Client: What surface does this minibinder cover on VgrG, the type VI secretion system tip protein from Gammaproteobacteria?

The target sequence is: MDVPVLNFDHSHHKLKIRGLQSPVDVYVVVVLTFEGREQLSTPFRYDIQFTSTDKAIAPESVLMQDGAFSLTAPPVQGMPVQTALRTLHGVITSFKHLSSSQDEARYEVRLEPRMALLTRSRQNAIYQNLTVPQIVEKILRERHQMRGQDFVFNLKSAYPSREQVMQYGEDDLTFVSRLLSEVGIWFRFATDARLKISRAGLFRPMKLSSFMTTRAATSAG

The starting binder is: GLSLLVEMDIYEKKDDPSSKVYTGTIKKEGDTYVLRITDKDGNTLTKPLESETIFELLEDIKEIKSELLEENGYYVLINTMELVN

Co-folded model of the target and the binder:
Amino acid sequence: MDVPVLNFDHSHHKLKIRGLQSPVDVYVVVVLTFEGREQLSTPFRYDIQFTSTDKAIAPESVLMQDGAFSLTAPPVQGMPVQTALRTLHGVITSFKHLSSSQDEARYEVRLEPRMALLTRSRQNAIYQNLTVPQIVEKILRERHQMRGQDFVFNLKSAYPSREQVMQYGEDDLTFVSRLLSEVGIWFRFATDARLKISRAGLFRPMKLSSFMTTRAATSAG
Amino acid sequence: GLSLLVEMDIYEKKDDPSSKVYTGTIKKEGDTYVLRITDKDGNTLTKPLESETIFELLEDIKEIKSELLEENGYYVLINTMELVN
């Protein structure tokens, strides 16, 4: 009466995409490899390869959907249940079907925060009698429909009102990044596990060296 | 701004790689999305799409897949769908 113990600790990372795990249809997504980029004052980007027994995933139902990618440690003796080291919440901005076999297909998706979508908005605009944080907040809220779950200002200083600031032929991410840099404001992403979001926190660093990190993360499949 | 890039293969028989009859792309050319379908000999059929937004294009893609299956018996496999600059 012994059930064989199958030790397949080959996938300890988890990918969830809204619409692929509906209450009606359940299927298995197995993470194979990933390549992630995280850098201060840059939206993160994760390219995640996975397999599924669904060989005909409909990409039109996946693009622009909410996604979550959890990096977990492999199980070890003496540790409690697996604990996610990090979870990144964002949107799916790219879908690729890489290959198919008889039983499964291999796919790749790109996960980015909503802030990455600012590159899709190129504008000619003039901003008058506003501070840099006010201009940035106006763009995030009014043009990109972002709210307090998407960003937060952690600023203590007052900033000077600018008589006139021009955006000319710049996408919104480039423009926002330029303005923030001019006044020494940086941003980084932090996960709120309760709300299942990754929020951009805008802040003025007190010690630049402690915040200037670049992350590259990969796994062997 | 951002636009959508779509790449697809079109097959006569479900799950049969040897039955591929066309490749296809949807790509923004100027201000208009253009569907290009290419046969094995390199002959290309182009069709400008009226969709202006990504949301409209996603709906057009669903209709294209359904029409090809229902009218021709062709199966569409989308290999790439990506927001590009």

Consultant: It covers a strand edge and the adjoining surface. The binder's last strand forms backbone hydrogen bonds with target Thr93, Phe95 and His97, while its side chains reach target Pro59 and Leu63. The binder's helix lies over target Glu60. All structures and outcomes here are computed predictions, and real binding may differ.

Client: What happens with threonine in place of the binder's Leu77 and leucine in place of Ile78?

Consultant: The mutant ranks lower than the start. Leu77 originally touches target His97, and Ile78 target Pro59. The mutant has no reliable docking arrangement, and neither substitution can be singled out.

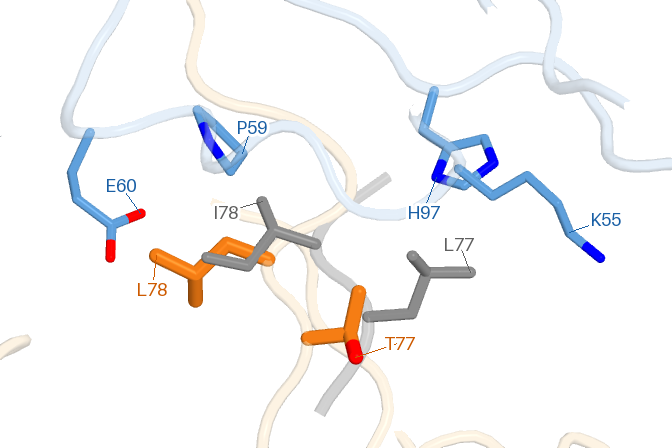
Threonine in place of Leu77 and leucine in place of Ile78 near target Pro59 and His97, with old side chains gray, new ones orange and target residues blue. The close-ups each come from a single predicted structure, whose polar contacts are dashed; only those that persist from model to model count as bonds in the text.

Client: And arginine in place of Lys62?

Consultant: That gives a large predicted gain and becomes the best design so far. Both side chains rest against target Glu60, but arginine also hydrogen-bonds to its backbone. The longer reach and extra donors of the guanidinium group probably allow this.

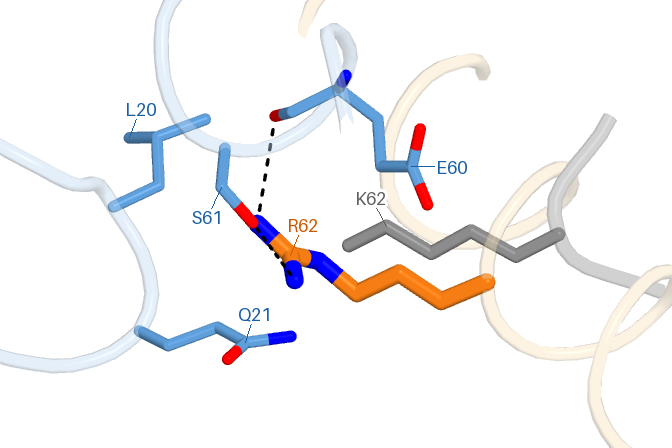
Arginine in place of Lys62, beside target Glu60 and Ser61.

Client: What about tyrosine in place of Leu2?

Consultant: Predicted binding is essentially unchanged, so leucine stays. Either residue lies against target Arg120 and shares a backbone hydrogen bond with it, and the ring adds no new partner.

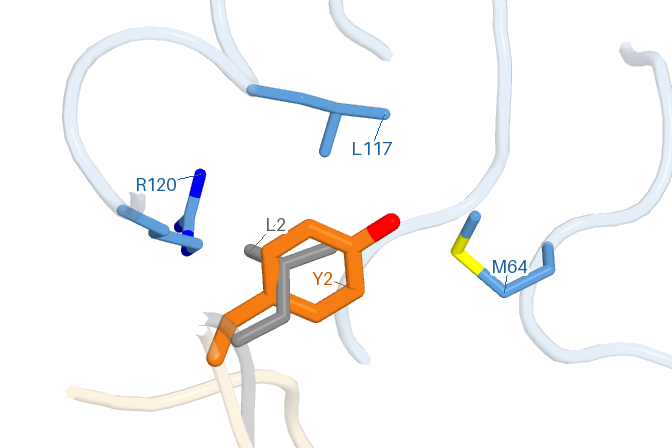
Tyrosine in place of Leu2, with target Leu117 and Arg120.

Client: Tryptophan in place of Gly1, with histidine in place of Lys65?

Consultant: This mutant ranks far lower. Gly1 only grazes target Arg120 and Ser121, whereas Lys65 forms a salt bridge with target Glu60. Histidine, shorter and mostly neutral, may not sustain that pairing, but the mutant's placement is uncertain and tryptophan could contribute.

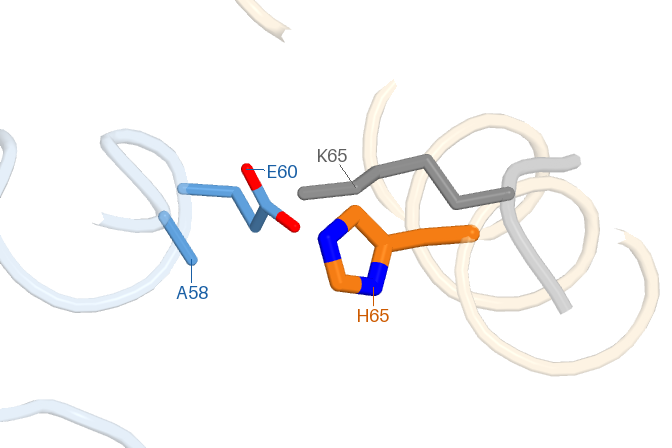
Histidine in place of Lys65, overlaid on the earlier pose near target Ala58 and Glu60.

Client: How about histidine in place of Tyr33 and leucine in place of Phe55?

Consultant: Predicted binding is improved, and both carry forward. Position 33 has no persistent target contact either way, and Leu55 gives up phenylalanine's contact with target Met64. Elsewhere, binder Glu82 and Asn85 gain hydrogen bonds to target Ser94 and Thr119 respectively, while binder Leu4 eases off target Leu63. The substituted residues' own contacts don't explain the gain.

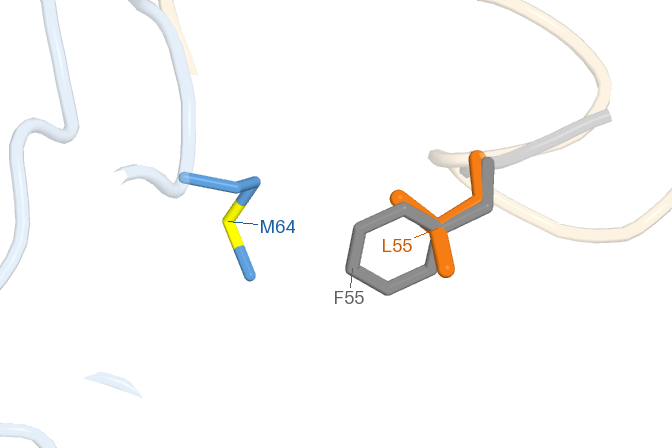
Leucine in place of Phe55, near target Met64.

Client: What does arginine in place of Leu83 do?

Consultant: It is expected to reduce affinity greatly. Leucine nestles against target Leu63 and Thr93. Arginine keeps the backbone bond to Thr93 but trades that packing for contact with target Leu117 and hydrogen bonds to target Ala116 and Thr119. These apparently cannot make up for losing a nonpolar fit.

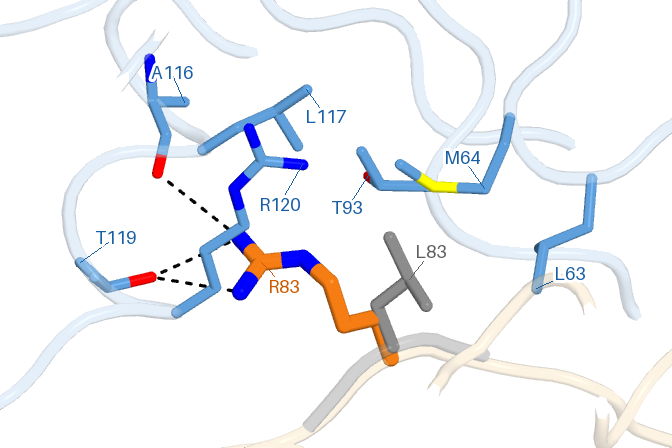
Arginine in place of Leu83, among target Leu63, Thr93, Ala116, Leu117 and Thr119.

Client: And histidine in place of Lys65, now with aspartate in place of Glu82?

Consultant: The pair brings a large predicted loss. His65 makes a hydrogen bond to target Glu60 where lysine has packing and a salt bridge. The shorter Asp82 still hydrogen-bonds to target Ser94 but no longer packs there, and binder Asn85 loses its bond to target Thr119. Both His65 mutants fare poorly, suggesting that the charge matters, though neither isolates it.

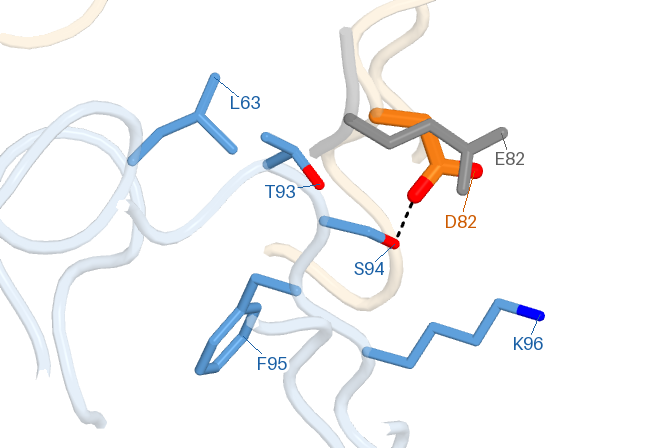
Aspartate in place of Glu82, beside target Ser94 and Lys96.

Client: What about tyrosine in place of Leu2 together with phenylalanine in place of Leu55?

Consultant: This outperforms the best design so far in silico and replaces it. Tyr2 reaches target Leu117 as well as Arg120, Phe55 regains target Met64, and binder Leu83 adds a backbone hydrogen bond to target Arg120. Tyrosine alone makes little difference earlier, so the restored ring against methionine may be responsible, but the background has changed and credit belongs to the pair.

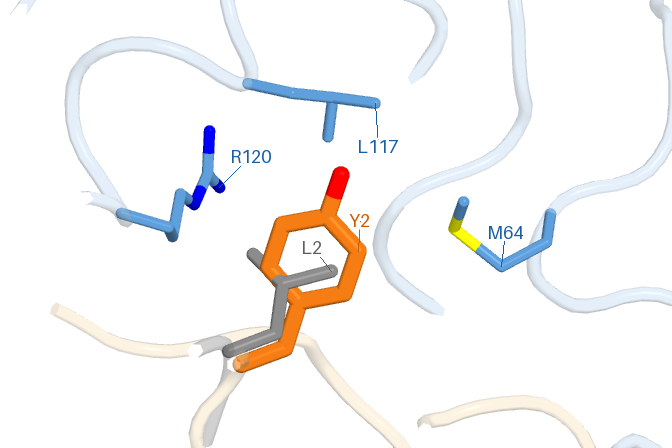
Tyrosine in place of Leu2, with target Met64, Leu117 and Arg120.

Client: Valine in place of both Tyr2 and Leu83?

Consultant: Predicted binding is reduced. Val2 loses tyrosine's contacts with target Leu117 and Arg120. Val83 keeps its backbone bonds and touches target Leu63 and Arg120, but no longer packs against target Met64 or Thr93. Binder Glu82 also loses its hydrogen bond to target Ser94. Valine may be too short at either position or both.

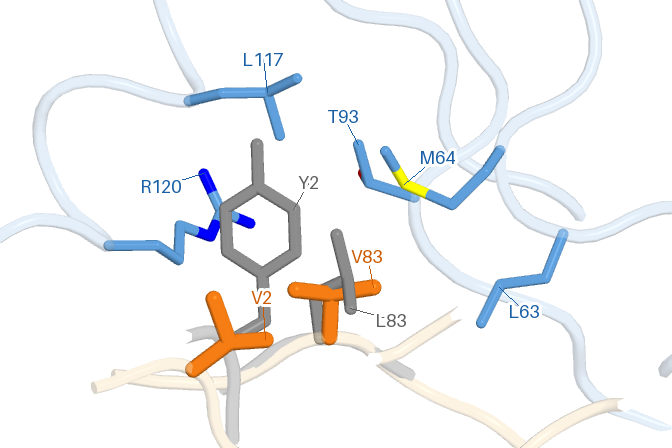
Valine in place of Tyr2 and Leu83, near target Leu63, Met64, Thr93 and Arg120.

Client: How does leucine in place of Tyr2 fare with glutamate in place of Leu45?

Consultant: It ranks far lower, with no dependable model of the complex. Tyr2 lies against target Leu117 and Arg120, while Leu45 has no lasting target contact. Since earlier designs tolerate Leu2, suspicion falls on Glu45, whose charge might disturb the binder's own fold.

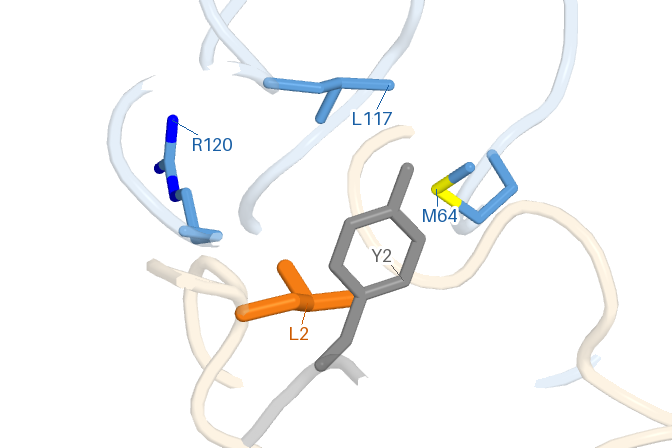
Leucine in place of Tyr2, overlaid on the earlier pose near target Leu117 and Arg120.

Client: And arginine in place of Ile54, with lysine in place of Arg62?

Consultant: That mutant underperforms badly in silico. Arg54 touches target Met64 as isoleucine does, but Lys62 lacks the hydrogen bond to target Glu60's backbone. Binder Phe55, Leu58 and Ile61 also lose contact with target Met64, Leu63 and Glu60 respectively. The helix seems less well seated, possibly through both substitutions.

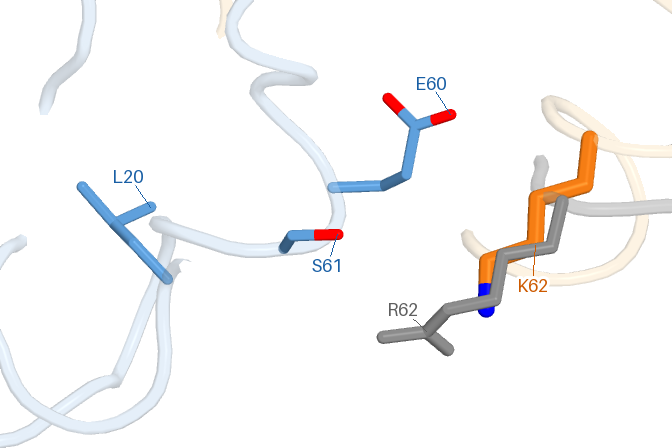
Lysine in place of Arg62, beside target Glu60 and Ser61.

Client: What about arginine in place of Met81 and valine in place of Leu83?

Consultant: Predicted binding is sharply reduced, and the binder cannot be placed with confidence. Met81 fits against target Pro59, Glu60 and Leu63, and Leu83 against target Leu63, Met64 and Thr93. Putting a charge into this largely nonpolar patch probably compounds any cost of the shorter valine.

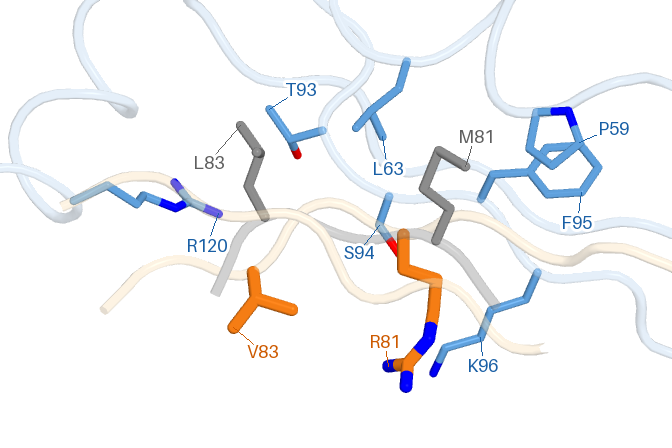
Arginine in place of Met81 and valine in place of Leu83, overlaid on the earlier pose near target Pro59, Leu63 and Phe95.

Client: Valine in place of Ile61?

Consultant: It ranks about level, and isoleucine stays. Both touch target Glu60, so the extra carbon appears dispensable.

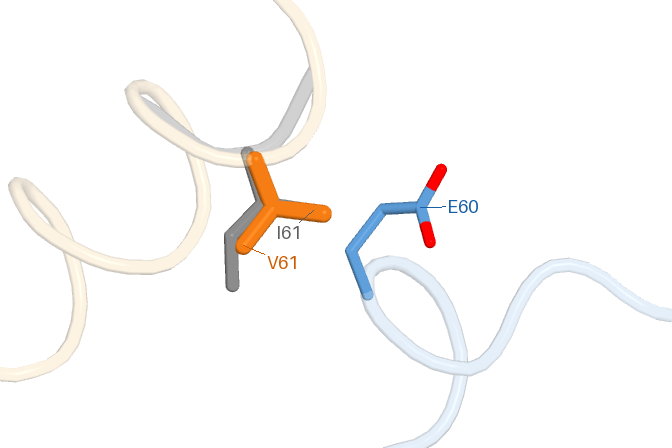
Valine in place of Ile61, beside target Glu60.

Client: What does asparagine in place of Leu4 do?

Consultant: It causes a large predicted loss and leaves the binding arrangement unresolved. Leu4 only brushes target Leu63, too little to explain this. A nonpolar side chain here may instead support the binder's core.

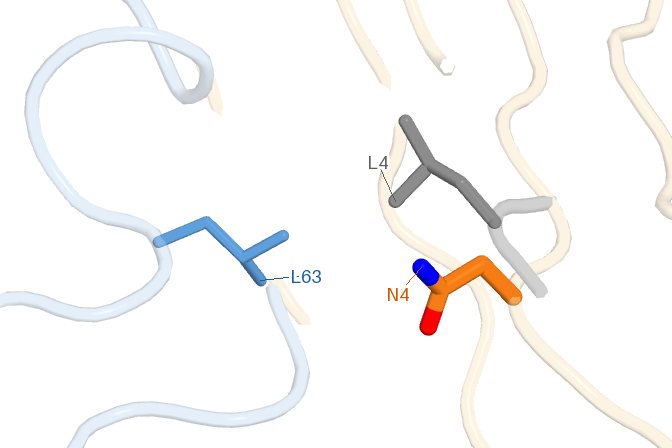
Asparagine in place of Leu4, overlaid on the earlier pose near target Leu63.

Client: And glutamine in place of Ile78?

Consultant: This is expected to reduce affinity substantially. Ile78 sits against the nonpolar ring of target Pro59, which a polar amide probably suits poorly, although there is no trustworthy mutant pose to confirm that.

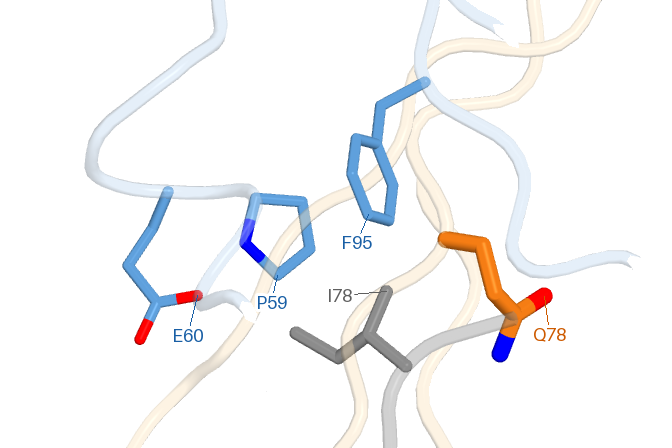
Glutamine in place of Ile78, overlaid on the earlier pose near target Pro59, Glu60 and Phe95.

Client: Which design comes out best overall?

Consultant: The one with tyrosine in place of Leu2, histidine in place of Tyr33 and arginine in place of Lys62. It ranks far higher than the start, with a confidently predicted interface.

Its sequence is: GYSLLVEMDIYEKKDDPSSKVYTGTIKKEGDTHVLRITDKDGNTLTKPLESETIFELLEDIREIKSELLEENGYYVLINTMELVN

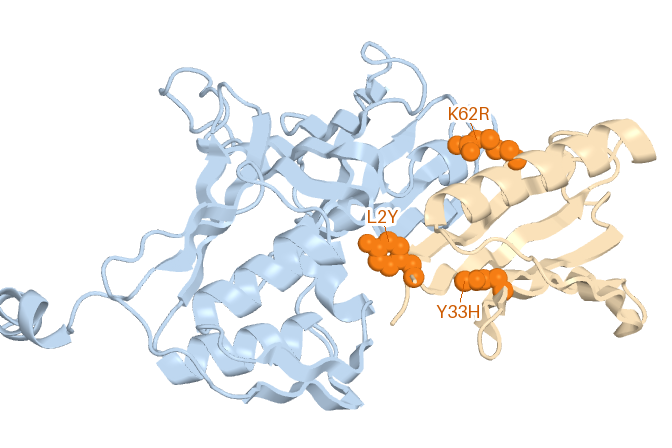
The final complex, with the target pale blue, the binder pale orange and side chains that differ from the start as orange spheres.

Client: So what does this target want from a binder?

Consultant: The predictions favor a strand that pairs with target His97, Phe95 and Thr93 through binder positions 79, 81 and 83. Nonpolar side chains cover target Pro59, Leu63 and Met64: binder Ile78, Met81 and Leu83 from the strand, and Ile54, Phe55 and Leu58 from the helix.

At target Glu60, they favor binder Arg62 bonding to the backbone, the clearest single gain, and Lys65 pairing with the charge. Binder Tyr2 can cover target Leu117 and Arg120, though its benefit, like that of His33, appears only in combination.

They disfavor polar or charged replacements at binder positions 78 and 83, and probably 81, even where new hydrogen bonds form. They also favor keeping binder Leu4, and probably Leu45, nonpolar, despite how little either touches the target.